# A minibinder against a Sphingomonadales response regulatory domain

We start with an 83-residue helical minibinder that lays its first helix across its target and brings its second helix and nearby loops in alongside. The target is a response regulatory domain-containing protein from Sphingomonadales, or possibly one domain of it.

Target sequence: MARSTAYDRPTVLVVEDEFIIALDLSETVKDLGYALEGPFPDKKRALASIRGGMPDCAILDIQTSDGEVYPLADELVEAGVPIIFHSGHVPPEEVRSRYPDAVACSKPCPPDQLIEVLQEAVARAHAE

Starting design: NKVLREFLSHGRYYSYYFNRMAKKFSARKIIELFKAWSAGNTDLDFEPDEITEEGNSPELISEAMSLIMAKSRKMQSLLRRLQ

In silico complex, binder last:
């Protein structure tokens, strides 16, 4: 089930295990007028949440409290959900190969940069 | 040396995010949200506080940041590797 339609606010999934960063990401999403799914500190809760409907895009930390985020990222890619990786390191080449359409923003990601990549991701999701 | 650089870098970007949130939430509210989030409540109320000088003195901000950083899994992991 899609979480948004042409008349609904786009929904952004946030997975981040560091509280203050999760709070900052959440505020950025809300400031843009988007609906927030999360923030979740682990992929287990995020996976449970998307069973109720896919987000329009996702901001994912590569390392979460319950391991690497790739099982979640794989499901999102299969559903056509744009991914933004928000991590402390540049993603390894194997990550870029596995998720060629994903965008990365390294911590600390400037707010203007995050807003830009979010708006582009939402626009791509709605163009379908 | 590399681990020390990463520890100091992580601390600096942690401060970056904290100072941004201290402009929207009082230090007291940030601690309350952190406690709820740490207990597993991901449906936090993120409404901004009314910010006052008494509610967000430099001392309160510094104390809140220190408390929350001490519980950071990433900071604790880096600190263990330095030992």

Along binder helix 1, Y13 and Y16 rest on target P108, Y17 and M21 cover target I20 and its neighbours, and R20 and K24 pair with the target's acidic D24, E27 and D31. From helix 2, L33, F34 and W37 gather around target F19. Further along the binder, S72 hydrogen-bonds to target E18.

Every structure and every shift in binding here is computed, and none has been checked by experiment. We compare each mutant with the reference, meaning the best design so far. Mutations are always in the binder, and I will say when a residue is the target's.

## Around target E18, F19 and P108

So, K74R versus the starting design: the two are predicted to bind alike. The lysine forms a salt bridge with target D61 but sits near the like charge of target K107. Arginine leaves both and only grazes target E18 and H89. Losing an attraction and a repulsion together may even out. We keep K74.

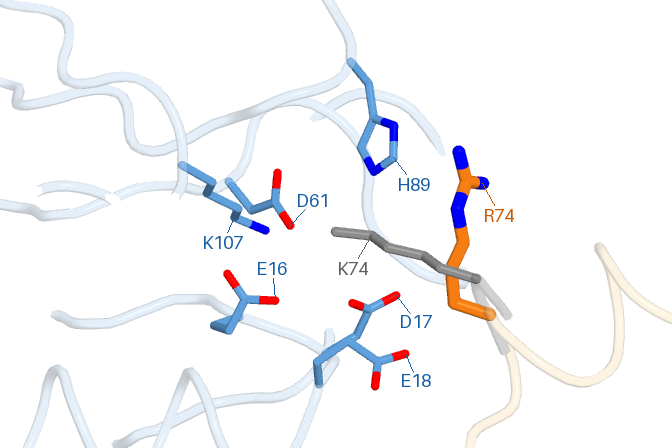
K74R with target E18, D61, H89 and K107; in these close-ups the old side chain is gray, the new one orange and the target's residues blue. Each close-up shows one of several predicted models, with close polar atoms joined by dashes; the text counts only contacts that most of the models share.

For F34T with R73P, our calculations indicate that complex formation is favored. Threonine still touches target F19, and position 73 goes from brushing target E18 and S65 to brushing target D17 and E18. Binder W37 gains a hydrogen bond to the backbone of target D17, while Y17, F18 and I68 lose contacts. This mixed picture gives no clear explanation, and neither mutation can take the credit alone. Both enter the reference.

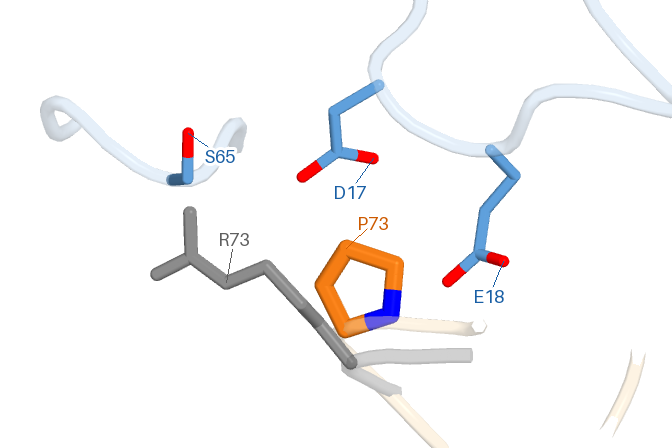
R73P with target D17, E18 and S65.

Once Y13W is made, the binder is expected to grip about as tightly as the reference. Tryptophan keeps the tyrosine's contacts with target K107 and P108 and also reaches target G88. The larger ring seems to fit without paying off, so Y13 stays.

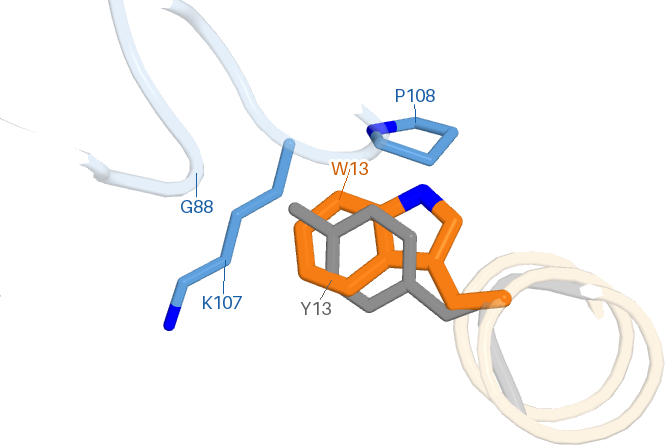
Y13W with target G88, K107 and P108.

Consider L33M with W37F. Predicted affinity is neither raised nor lowered. Methionine extends from target F19 to target L23. Phenylalanine stays against target D17, F19, P39 and P41 but gives up target A22 and F40, and without the indole NH it cannot hydrogen-bond to the target backbone. Gains may offset losses, and we take neither mutation.

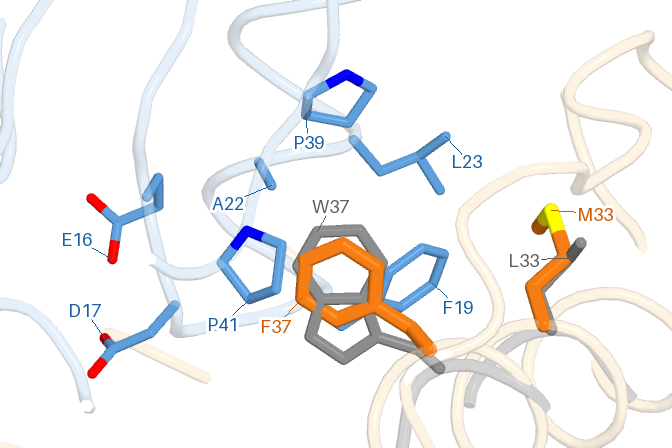
W37F and L33M with target D17, F19, A22, L23, P39 and P41.

Given L33M with P48Y, the model expects unaltered binding. Methionine again adds target L23, and where proline only skims target E27, tyrosine lies against it and makes a hydrogen bond. However, binder F46 and E47 lose their polar links to target K30. The loop appears to trade one attachment for another, and the reference stands.

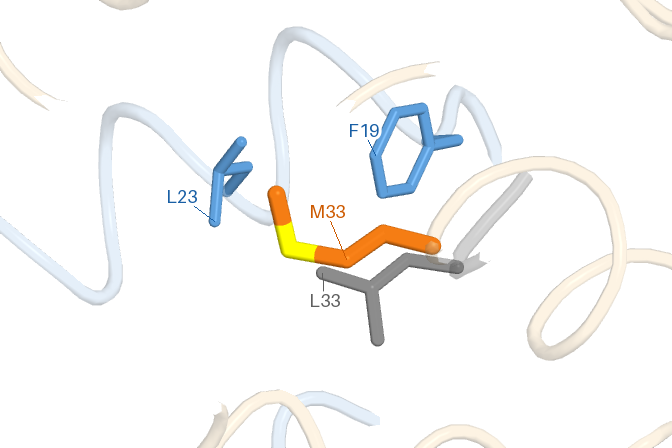
L33M with target F19 and L23.

So, Y14L versus the reference: the mutant is predicted to bind tighter. Leucine gives up the tyrosine's hydrogen bond to target E18, but still touches that residue and adds target I21. Nearby, binder H10 now hydrogen-bonds to target E18, Y17 does so to target H86, and F18 meets target I20. A smaller aliphatic side chain plausibly lets helix 1 settle onto these isoleucines. We carry L14 forward.

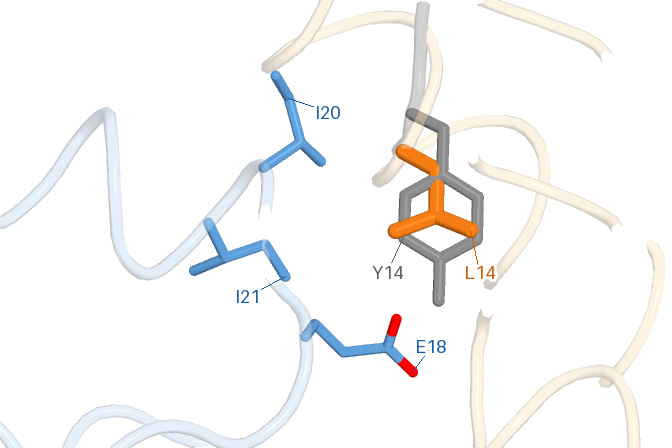
Y14L with target E18, I20 and I21.

For P48N with P73Y, our calculations indicate no effect on complex formation. Asparagine, like proline, hardly reaches target E27. Position 73 shifts from target D17 to target S65, and the backbone of binder K74 loses its hydrogen bond to target E18. Neither proline looks indispensable, but with nothing gained we keep both.

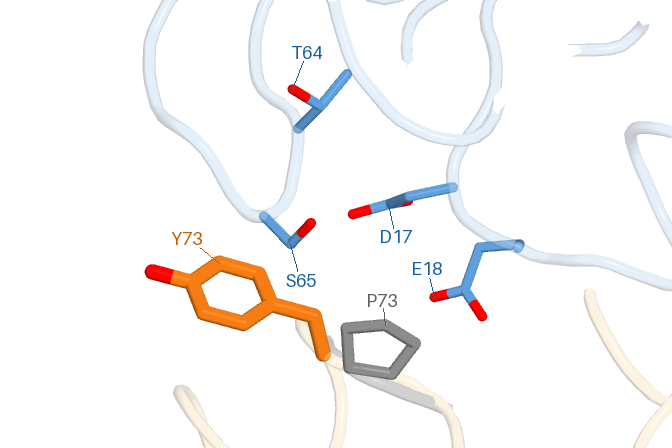
P73Y with target D17, E18, T64 and S65.

Once Y16F is made, the modelled grip is about the same as before. Either ring rests on target P108, which suggests that the hydroxyl adds little: aromatic faces stack well against proline with or without one. Y16 remains.

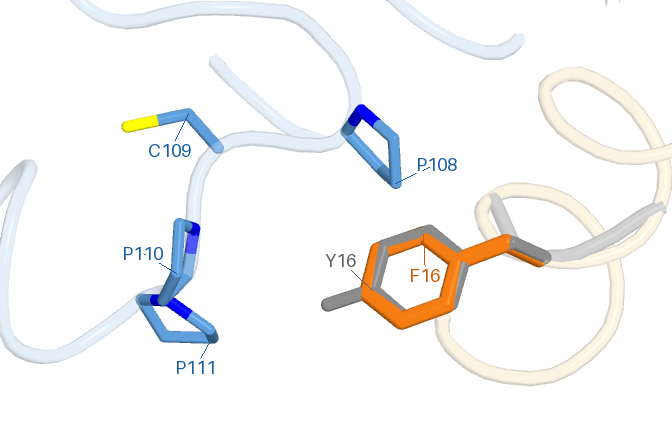
Y16F with target P108, C109, P110 and P111.

Consider T34D with K74N. Relative to the reference, computed affinity holds level. Aspartate touches target F19 as threonine does. Asparagine keeps the backbone hydrogen bond to target E18 and engages that residue with its side chain too, while binder P73 comes off target D17. An extra hydrogen bond may earn little where water competes for the same groups. We leave this pair behind.

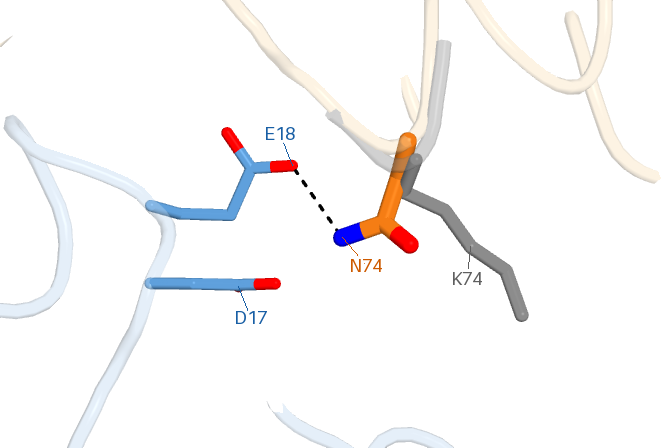
K74N with target D17 and E18.

## Along helix 1 and its neighbours

Given Y13L with L14M, the model expects improved binding. In the current reference Y13 lies only against target P108, whereas leucine meets target K107 as well. Methionine keeps target E18 and exchanges target I21 for I20, while binder R20 loses some packing against target D24. Flexible nonpolar side chains may follow this surface more closely, though we cannot separate their contributions. This mutant becomes the reference.

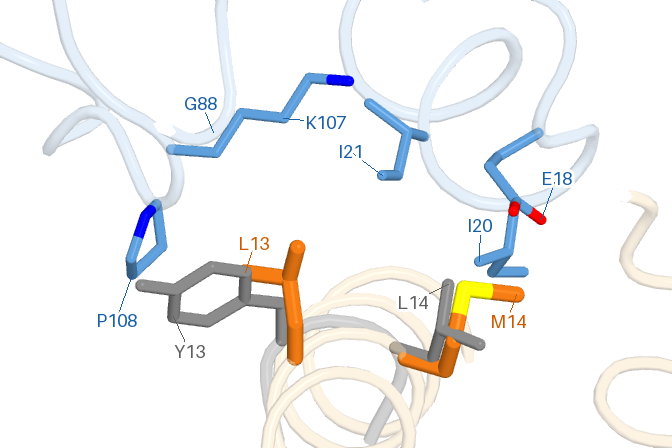
Y13L and L14M with target E18, I20, I21, K107 and P108.

So, F18Y with K24L versus that new reference: the prediction is a tie. Tyrosine turns a glancing contact with target I20 into a fuller one. Leucine still leans on target E27 but cannot form the lysine's salt bridges to target E27 and D31. Neither mutation is kept.

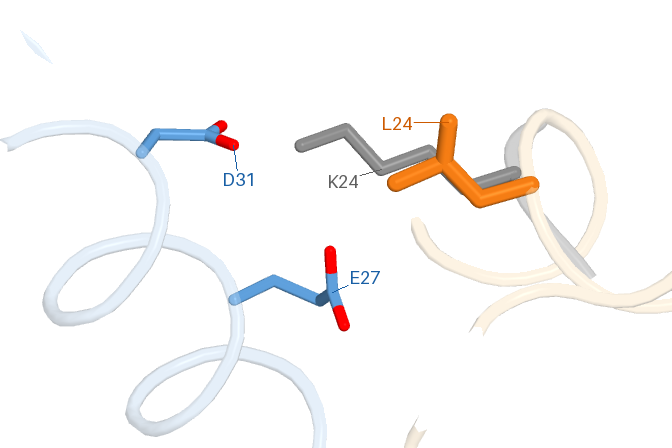
K24L, from the mutant that also carries F18Y, with target E27 and D31.

For K24L alone, our calculations indicate a neutral effect on complex formation. Again the salt bridges go and the packing against target E27 stays, so F18Y does not seem to be hiding a penalty. Perhaps these charges gain about as much from pairing as they pay to shed water. K24 stays.

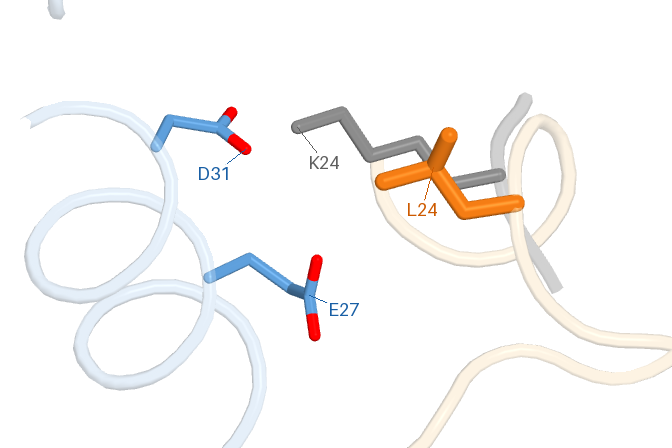
K24L with target E27 and D31.

Once R12E and A36E are made, the binder is predicted to hold on much as the reference does. Neither position has a lasting contact with the target, before or after, which probably explains why the added negative charge goes unfelt. The reference is unchanged.

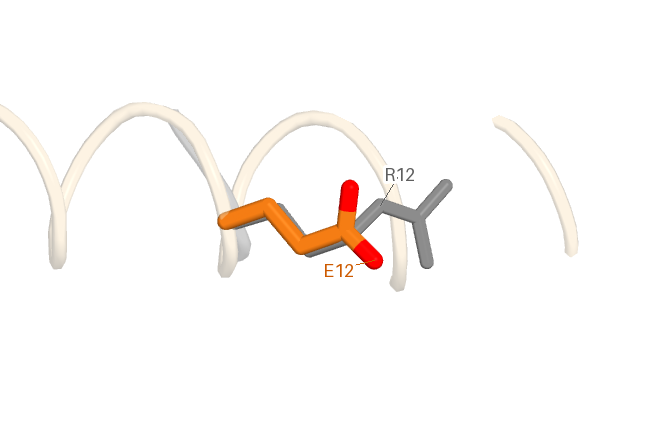
R12E, with no target residue near enough to draw.

Consider L13I with S72T. Predicted affinity is lowered. Isoleucine touches target K107 and P108 just as leucine does, while threonine rests against target E18 without the serine's hydrogen bond. Elsewhere, binder M14 gains target I21 and T34 loses target F19. The missing hydrogen bond could be the cost, as could branching close to the backbone, which both new residues bring. We retain L13 and S72.

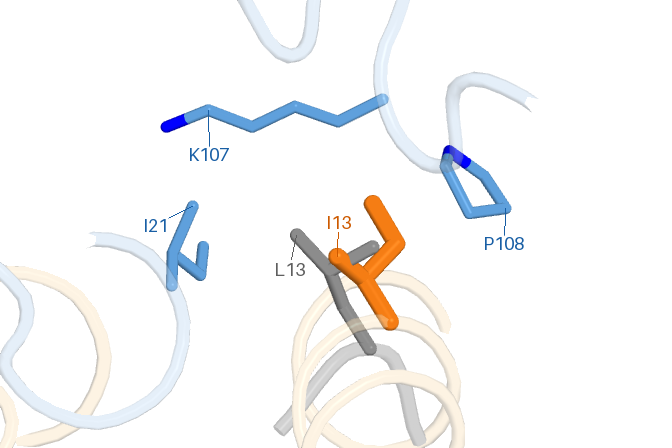
L13I with target I21, K107 and P108.

Given M14L with K24R, the model expects binding to stay where it is. Leucine moves back from target I20 to I21, still touching target E18, and arginine reproduces the lysine's salt bridges to target E27 and D31. Either aliphatic residue appears to serve at position 14. We stay with M14 and K24.

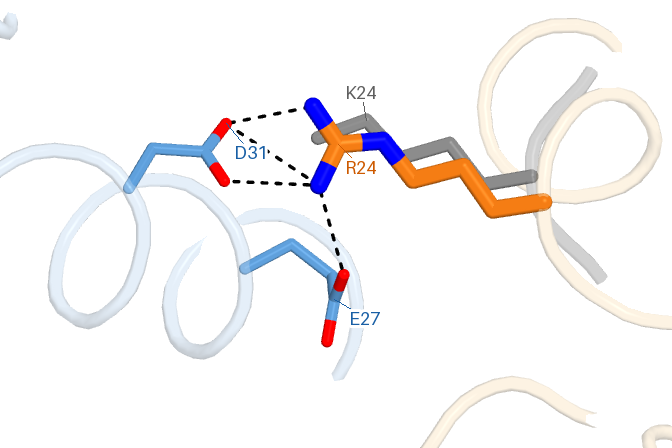
K24R with target E27 and D31.

## The surfaces around target L23 and P108

So, M21F with F46Y versus the reference: the mutant is predicted to bind more weakly. Phenylalanine at 21 meets the same target residues as methionine, namely I20, L23, D24 and E27. Tyrosine at 46 keeps target F19, K30 and P39 but loses target L23. Binder K24 and T34 also lose packing. A rigid ring may fit the middle of the interface less well than a pliable methionine, though this pair alone cannot tell us. Both mutations are dropped.

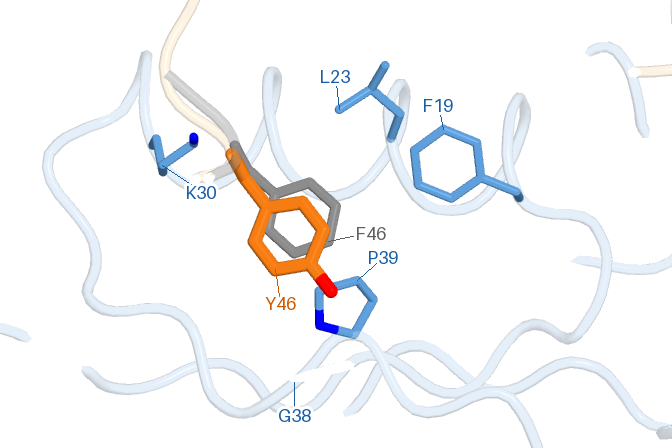
F46Y, from the mutant that also carries M21F, with target F19, L23, K30 and P39.

For L13V with F46Y, our calculations indicate that complex formation is neither favored nor disfavored. The shorter valine keeps target K107 but loses target P108, and the tyrosine loses target F19 and L23. Meanwhile binder M14 and R20 gain packing against target I21 and D24, respectively. Since F46Y is tolerated here, M21F becomes the likelier cause of the previous decline, although it is never tested alone. The reference stands.

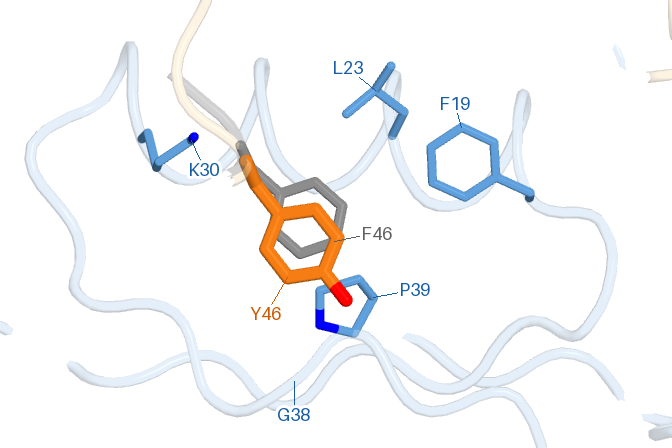
F46Y, from the mutant that also carries L13V, with target F19, L23, K30 and P39.

Once Y16N and Y17M are made, the binder is expected to grip far more loosely. Asparagine has no stable contact with the target. Methionine still covers target I20, I21 and D24, but neither position now reaches target P108. Binder H10 and M14 also let go of target E18. The likely lesson is that aromatic cover over that proline helps seat the whole helix, though we cannot say which ring matters more. We keep both tyrosines.

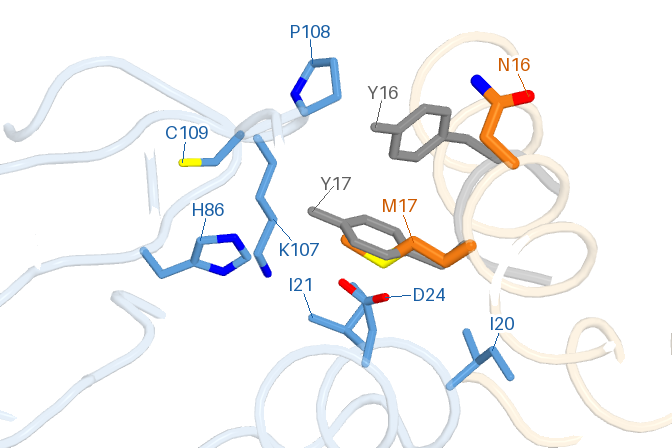
Y16N and Y17M with target I20, I21, D24, H86 and P108.

Consider L13F with P73I. Relative to the reference, computed affinity falls. Phenylalanine touches target K107 and P108, as leucine does. Isoleucine loses the proline's contact with target D17 and only brushes target E18 and S65. The P73Y mutant loses that contact too without a predicted penalty, so the cause may instead be the ring at 13 or the shape of isoleucine at 73. Neither mutation is adopted.

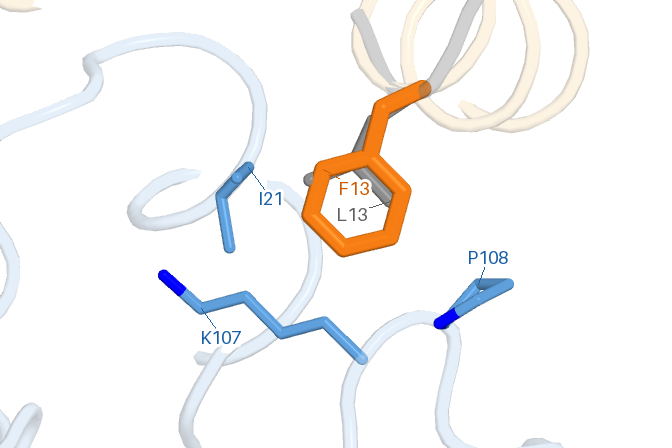
L13F with target I21, K107 and P108.

## The interface as a whole

The best design overall differs from the start by Y13L, Y14M, F34T and R73P. It is predicted to bind far better than the starting design, and its interface is modelled with confidence.

Final design: NKVLREFLSHGRLMSYYFNRMAKKFSARKIIELTKAWSAGNTDLDFEPDEITEEGNSPELISEAMSLIMAKSPKMQSLLRRLQ

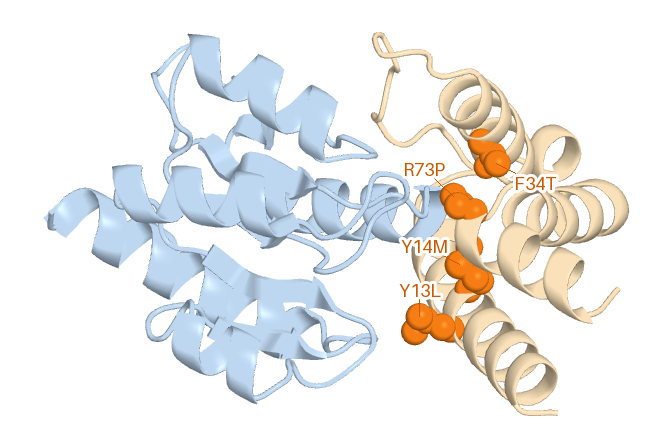
The final complex, with the target pale blue, the binder pale orange and the side chains that differ from the start as orange spheres.

What does this target want from a binder? The predictions favor a largely nonpolar face on helix 1, spanning target P108, I20 and I21. That means aromatic rings at 16 and 17, with the hydroxyl optional at 16, together with leucine at 13, leucine or methionine in place of tyrosine at 14, and probably a flexible methionine at 21. Around target F19, the favored design places hydrophobic side chains at 33, 37 and 46, with some latitude in their identity, and it carries T34 and P73, which are supported only as a pair.

Polar contacts border this core. Binder H10, S72 and the backbone of K74 hydrogen-bond to target E18, and R20 pairs with target D24. The charge at binder position 24 appears dispensable, and mutants with extra hydrogen bonds from 48 or 74 bring no predicted gain. The predictions argue against combining L13I with S72T, M21F with F46Y, or L13F with P73I, and most strongly against removing the rings at 16 and 17 together.